# Fitting a nanobody to a Sphingomonas head-tail adaptor protein

The nanobody covers a patch of the Sphingomonas head-tail adaptor protein made of several strands, a glycine-rich loop and a short helix. All structures and binding effects here come from a model, and none is an experimental finding.

Target: MARASLATRLRERVVIQRNDRTKSGTGFVSKWVDVAPVFAEVLPIKGGGEAFAQGIQRQTEFFRVTLRFRSDVTPQHRLIWKKRGGVDQALDIRTCADPDNRGEALLIHAETGVPA

Starting nanobody: QVQLQESGGGSVQAGGSLTLSCAASGYDLGFAIIGWFRQAPGKENEGVAAIWLGSGITTYADSVKGRFTISRDNAKDTVYLRMNSLKPEDTAIYYCASLNFDLRPLDVDLYWGQGTQVTVSS

Here is the predicted structure of the unmutated complex.
Amino acid sequence: MARASLATRLRERVVIQRNDRTKSGTGFVSKWVDVAPVFAEVLPIKGGGEAFAQGIQRQTEFFRVTLRFRSDVTPQHRLIWKKRGGVDQALDIRTCADPDNRGEALLIHAETGVPA
Amino acid sequence: QVQLQESGGGSVQAGGSLTLSCAASGYDLGFAIIGWFRQAPGKENEGVAAIWLGSGITTYADSVKGRFTISRDNAKDTVYLRMNSLKPEDTAIYYCASLNFDLRPLDVDLYWGQGTQVTVSS
């Protein structure tokens, strides 16, 4: 049978966040603020992707995240994955694209494990 | 199919600089990440730096931070590794590698170049 529809694949809860910088004295204060809660498909990238990521920084994993199409998400945003029964996971956005240019989905490649 | 071609290797004195190039072709590079890896004699392959071609976002191994810079050209078909303050420990064969993400299941192909030798003498 054909692949499951986009709607049936979007089962994970994710919050899109932007980083707001405001002036504070001689510098800036950065704060992550919520833009929107959305449903997403969140899948780990395995095989060559895992080896590549961990070969450079051992705590890094790559994820593919699919949302319904929207034009306001950029690599300056991040995602907070609200895992079922787990601790929230920040996913740093690395690419965003409409994969087939049909205005149906937004395909995101993201990373975890960025050291402070 | 993806093709990667490294160039720019050679010999240099410690403290010197070299720039490596990786020419990439064969697919839509907006979805690619390209990285440099190296293998010294008797050691395992290790990652050095990577760049997401679509966004330009970079990652570095701790051993090269502040000394090496990865970048891309405007056409996104050539990736550079500028290596400054070279040490004898940087001596290795340097390989360009890429992941070609696609829309299908999470089977991500890893492609390698042929390698280029960098030798740093004390």

Numbering is sequential along each chain rather than antibody-specific. Each mutant carries substitutions in the incumbent, the best nanobody so far, and is compared with it.

## 1. CDR1 and CDR3

I33 packs against target F52 and F62, and F101 against target I45, F62 and H109. What follows from I33->L and F101->N?

Prediction: The mutant ranks worse. L33 keeps both partners, but N101 has no stable contact, suggesting that a small polar group cannot fill this largely hydrophobic site.

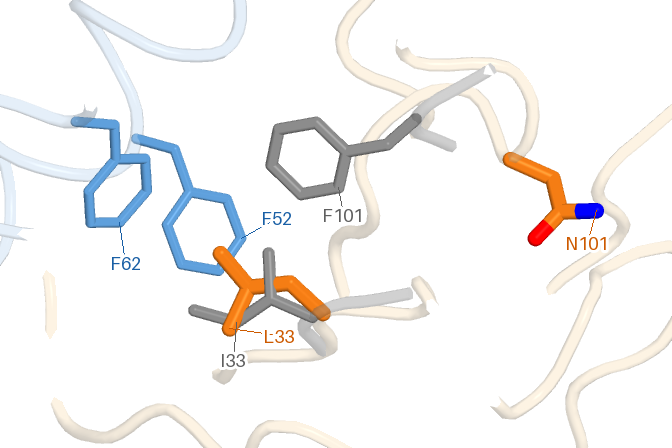
I33->L and F101->N near target F52 and F62, with the old binder overlaid on the new pose (old side chains gray, new orange, target blue). In every panel, a dashed line is a polar contact in that particular model; the text follows the consensus of the predictions, so the two can differ.

## 2. CDR3

Binder A97 grazes target F52, while L99 lies against target G48, G49, F52 and F62. How do A97->H and L99->Y fare?

Prediction: Modelled affinity decreases. H97 makes no lasting contact. Y99 hydrogen-bonds to the target's F52 backbone but leaves G49 and F62, so leucine may fit this space better.

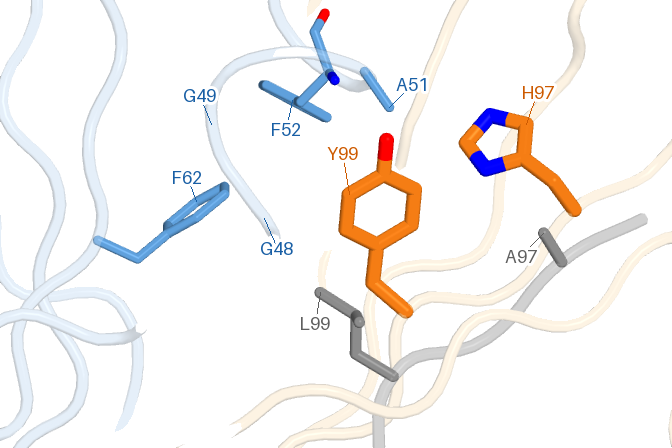
A97->H and L99->Y near target G48, G49, F52 and F62.

## 3. CDR1

F31 touches target A97 and H109, and I33 touches target F52 and F62. What do F31->Y and I33->M do?

Prediction: The ranking is essentially unchanged, and the incumbent stays. Both new residues keep the old partners, as suits conservative replacements.

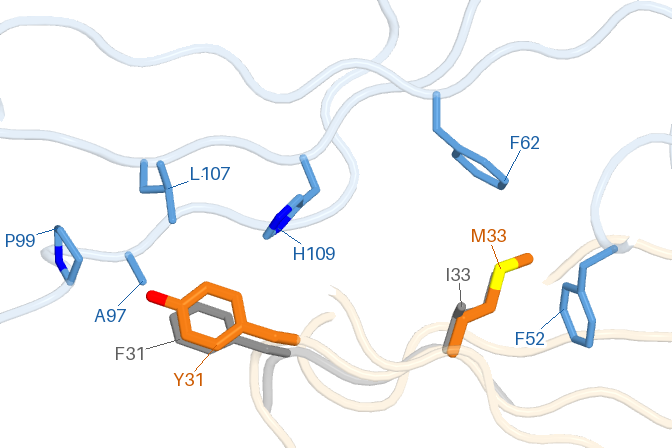
F31->Y and I33->M near target F52, F62, A97 and H109.

## 4. CDR1 and CDR2

I33 meets target F52 and F62, while S55 hydrogen-bonds to the target's R94 backbone. What about I33->V with S55->R?

Prediction: A large predicted loss follows. The model cannot place this mutant reliably, so contacts offer no explanation. Arginine's bulk and charge might suit the neighborhood of target R94 poorly.

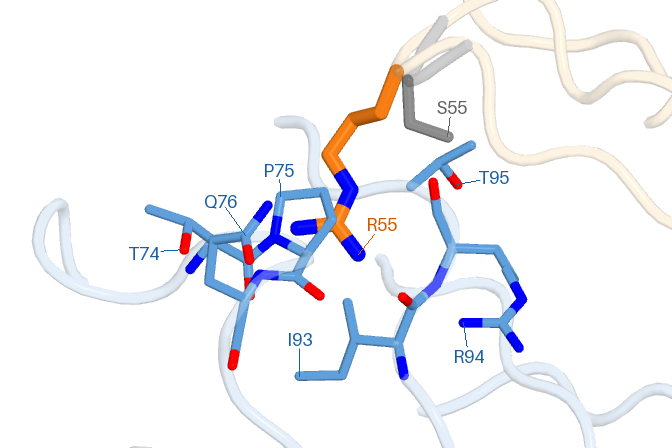
S55->R overlaid on the earlier pose, near target P75 and R94.

## 5. CDR1 and CDR2

Starting from those same contacts, how do I33->L and S55->T compare?

Prediction: The mutant scores level with the incumbent, which stays. L33 keeps both target phenylalanines, and T55 trades the hydrogen bond for packing on target P75, perhaps an even exchange.

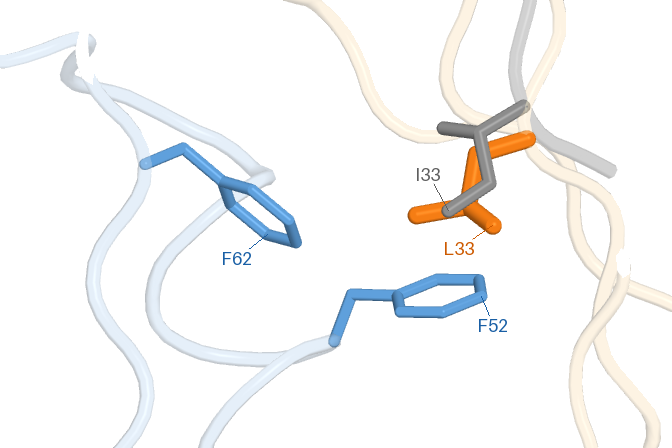
I33->L beside target F52 and F62.

## 6. CDR1 and CDR3

I33 rests on target F52 and F62, whereas D107 has no regular partner. What comes of I33->L and D107->Y?

Prediction: Modelled affinity increases, and both substitutions enter the incumbent. L33 preserves its contacts, while Y107 packs on target K46 and G47. A flat ring plausibly suits this glycine-rich loop, though neither substitution is tested alone.

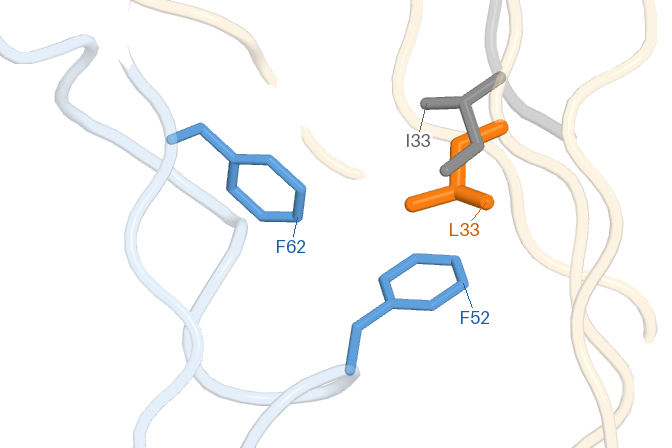
I33->L against target F52 and F62.

## 7. CDR3

S98 makes no stable contact. V108 packs on target I45 and bonds backbone to backbone with target K46 and G48. How do S98->Y and V108->S rank?

Prediction: They rank worse. Y98 finds no partner, and S108 adds hydrogen bonds but leaves target I45. Those bonds may merely replace bonds to water.

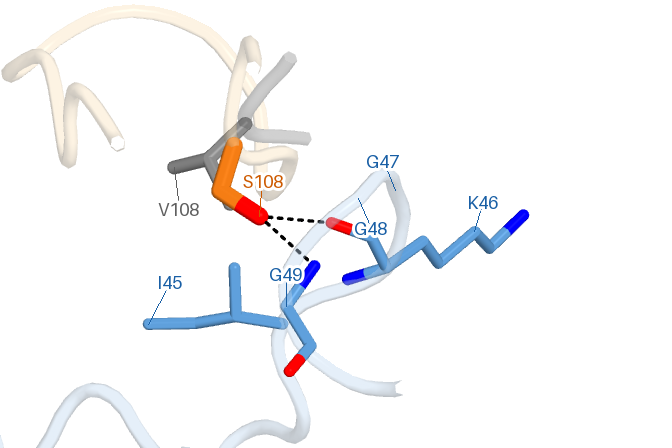
V108->S along target I45 through G49.

## 8. CDR3

L106 packs on target L43 and R64, V108 packs on target I45, and both bond to the target loop's backbone. What do L106->D and V108->A change?

Prediction: The ranking barely moves, and the incumbent stays. That packing disappears but their backbone bonds survive, suggesting that the main chain does much of the work here.

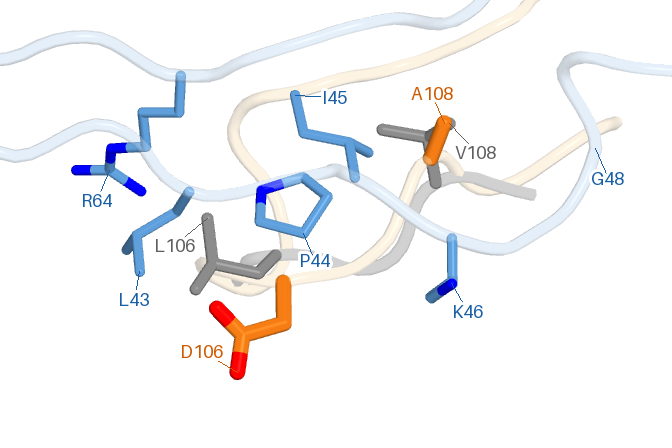
L106->D and V108->A near target L43, I45, K46 and R64.

## 9. CDR2 and CDR3

I57 leans on target R94, and F101 on target I45, F62 and H109. What happens with I57->T and F101->M?

Prediction: The modelled interaction gets weaker. Both keep their partners, and M101 adds a backbone hydrogen bond to target H109. Binder L110 leaves target G48, but the contacts do not clearly explain the loss.

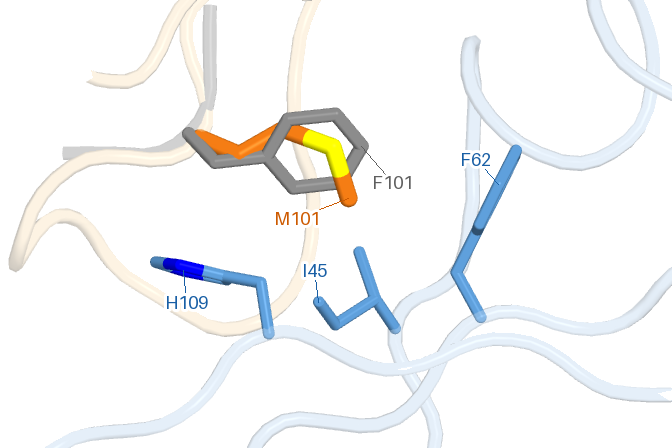
F101->M among target I45, F62 and H109.

## 10. CDR2

W52 covers target F62, R94 and T95, and in this incumbent S55 touches target P75. How do W52->T and S55->V fare?

Prediction: The mutant scores far below the incumbent. The nanobody shifts, with T52 on target T60 and F62, and V55 on target D92 and E111. Tryptophan's broad ring may help hold the original position.

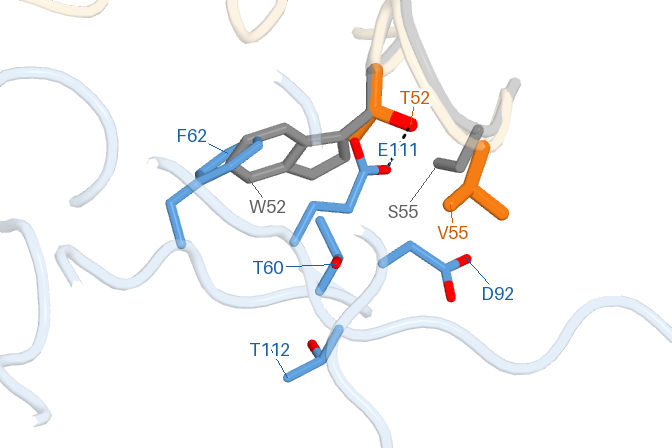
W52->T and S55->V near target T60, F62, D92 and E111, with the old binder overlaid on the new pose.

## 11. CDR3

L99 contacts target G48, G49, F52 and F62. V108 packs on target I45 and bonds to target K46 and G48. What follows from L99->F and V108->G?

Prediction: Modelled affinity decreases. F99 leaves target G48, and G108 keeps only its bond to target K46. Glycine's flexibility may loosen the backbone pairing.

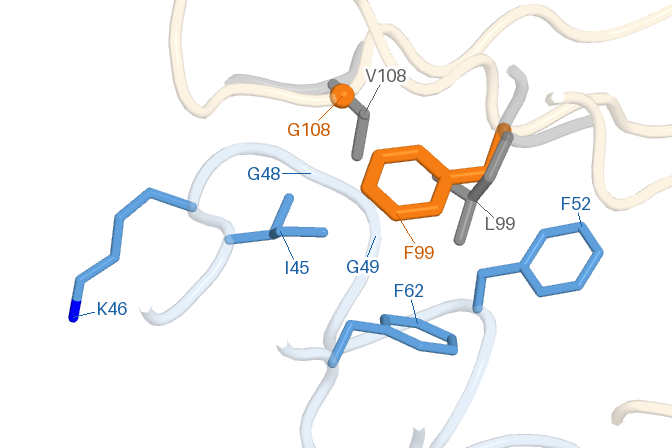
L99->F and V108->G near target K46, G48, F52 and F62.

## 12. CDR3

Y107 lies on target K46 and G47, and L110 on target G48 and F52. What do Y107->K and L110->F bring?

Prediction: The result is a predicted loss. K107 only brushes target R64, and F110 retains only target F52. Lysine lacks the flat ring and may be repelled by this basic patch.

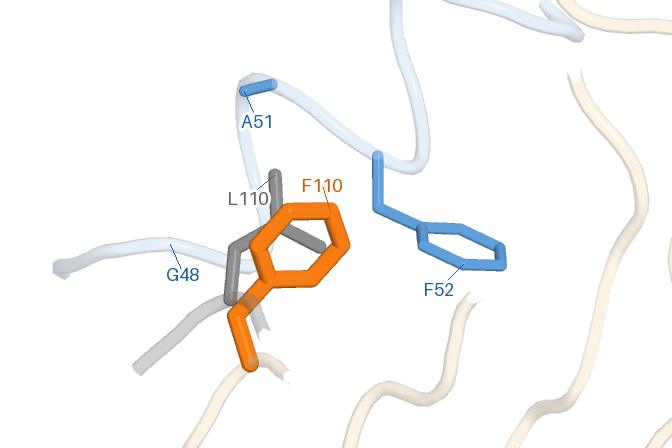
L110->F near target G48, A51 and F52.

## 13. CDR1 and CDR3

L33 spans target F52 and F62, while R104's backbone bonds to target R64. How do L33->P and R104->N compare?

Prediction: The mutant ranks worse. N104 loses that bond, and both P33 and binder F101 part from target F62. Proline may be too short or constrained here.

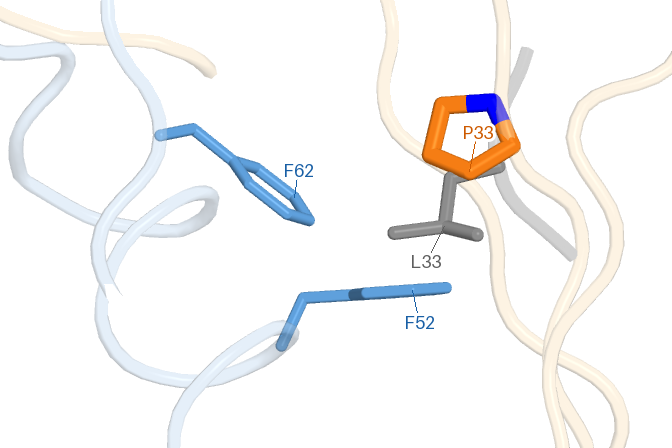
L33->P beside target F52 and F62.

## 14. CDR3

F101 sits against target I45, F62 and H109, and R104 bonds through its backbone to target R64. What about F101->Y with R104->E?

Prediction: Modelled affinity decreases sharply. E104 gains a salt bridge with target R3, but Y101 and binder L99 both leave target F62. The added hydroxyl may disturb the hydrophobic cluster.

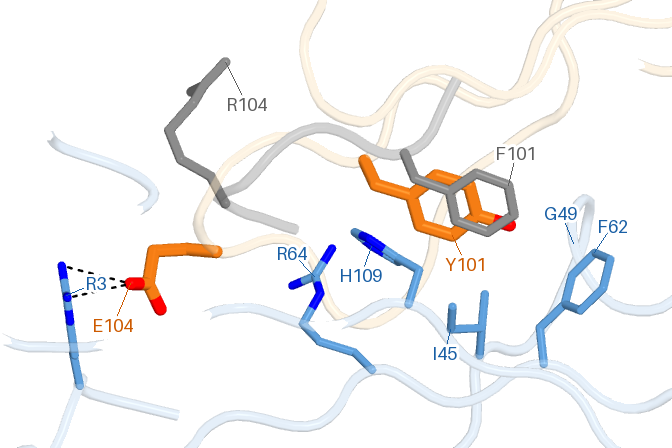
F101->Y and R104->E near target R3, I45, F62 and R64.

## 15. CDR3

P105 has no lasting contact. L106 packs on target L43 and R64 and bonds to the target's K46 backbone. What do P105->T and L106->D do?

Prediction: The modelled interaction gets stronger, and both join the incumbent. T105's backbone bonds to target R64, while D106 adds a salt bridge with target K46. That bridge is absent in mutant 8, so removing proline may let the loop position the aspartate.

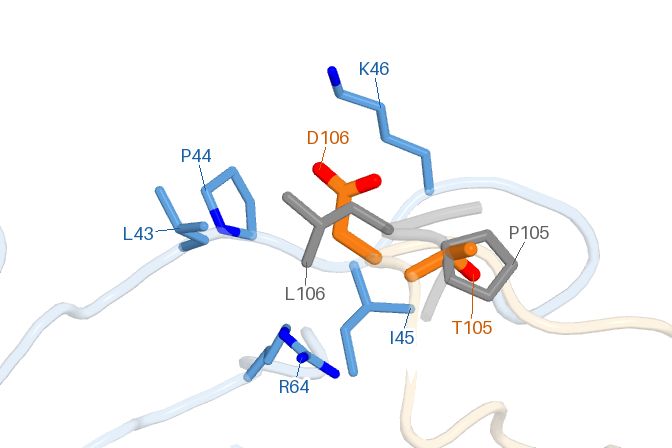
P105->T and L106->D near target L43, K46 and R64.

## 16. CDR1 and CDR2

F31 touches target T95 and A97, and S55 touches target P75. How do F31->Y and S55->N rank?

Prediction: The mutant scores below the incumbent. Y31 leaves target A97, and N55 swaps its packing for a bond to the target's R94 backbone. These small changes leave the cause unclear.

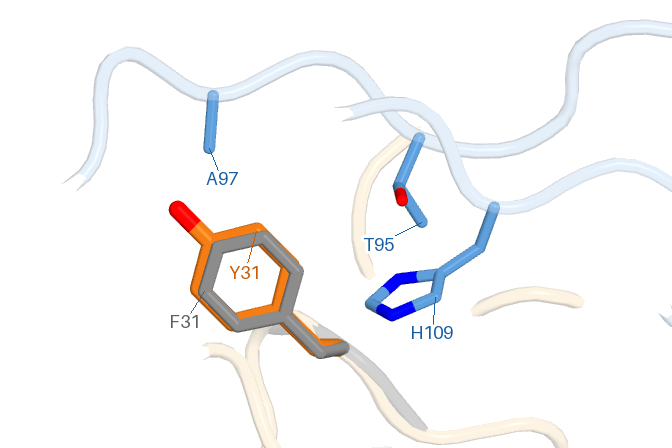
F31->Y near target T95, A97 and H109.

## 17. CDR1 and CDR3

F31 meets target T95 and A97. V108 packs on target I45, G47 and G48, and bonds to the loop's backbone. What comes of F31->Y and V108->A?

Prediction: A predicted gain brings both into the incumbent. Y31 keeps target A97, A108 keeps the backbone bonds, and binder D106 now packs on target L43 and K46. Alanine may let CDR3 settle, but neither substitution can be credited alone.

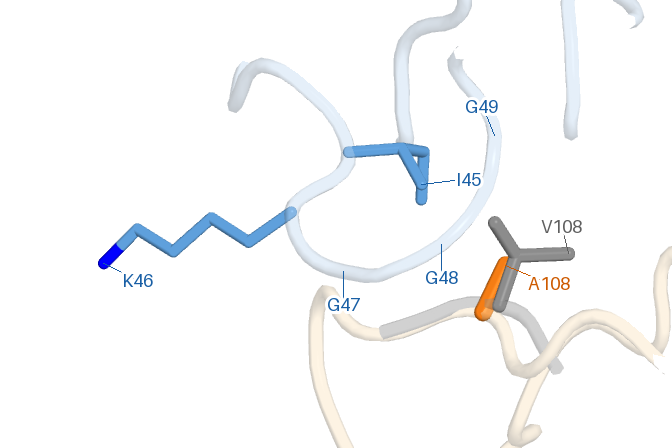
V108->A along target I45 through G49.

## 18. CDR3

F101 contacts target I45, F62 and H109, and L110 contacts target G48 and F52. What happens with F101->A and L110->F?

Prediction: The mutant ranks far worse. A101 only skims target R64 and H109, while F110 adds target G49. Removing the ring at 101 probably leaves a cavity.

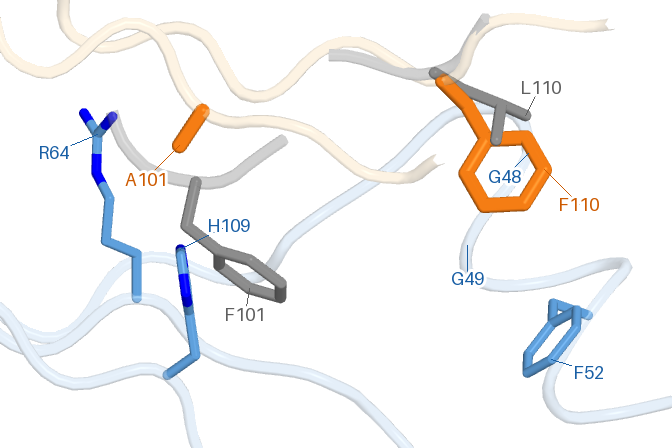
F101->A and L110->F near target G48, F52, R64 and H109, with the old binder overlaid on the new pose.

## The resulting nanobody

Mutant 17 is the overall best, carrying F31->Y, I33->L, P105->T, L106->D, D107->Y and V108->A. It ranks far better than the start, with a confidently predicted interface.

Final nanobody: QVQLQESGGGSVQAGGSLTLSCAASGYDLGYALIGWFRQAPGKENEGVAAIWLGSGITTYADSVKGRFTISRDNAKDTVYLRMNSLKPEDTAIYYCASLNFDLRTDYADLYWGQGTQVTVSS

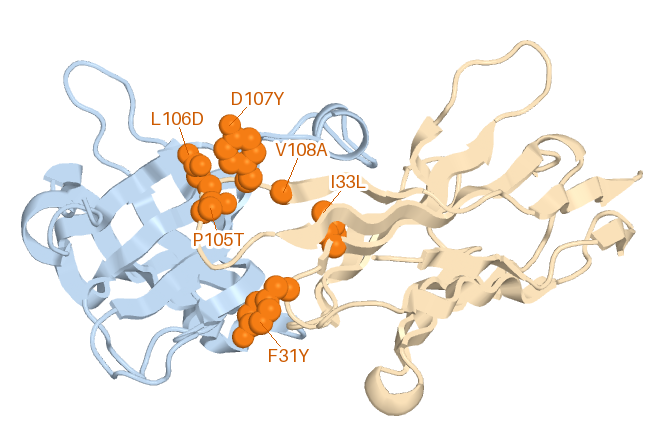
The final complex, target pale blue and binder pale orange, with side chains that differ from the start as orange spheres.

## What this target wants

The predictions favor hydrophobic cover for target F52 and F62: leucine or a similar residue at binder position 33, leucine at 99 and 110, tryptophan at 52 and phenylalanine at 101. Along the target's K46 to G48 loop, they favor backbone pairing, with threonine at 105, aspartate at 106 facing the lysine, tyrosine at 107 and alanine at 108. Binder position 31 accommodates phenylalanine or tyrosine, and 55 serine or threonine.

Because substitutions come in pairs, individual effects remain inferences. Still, the predictions discourage replacing binder W52 or F101, enlarging 55 beyond threonine, or introducing proline at 33, an aromatic at 99 or 110, lysine at 107, or glycine or serine at 108. They also discourage giving up packing on target F62 for an extra polar contact.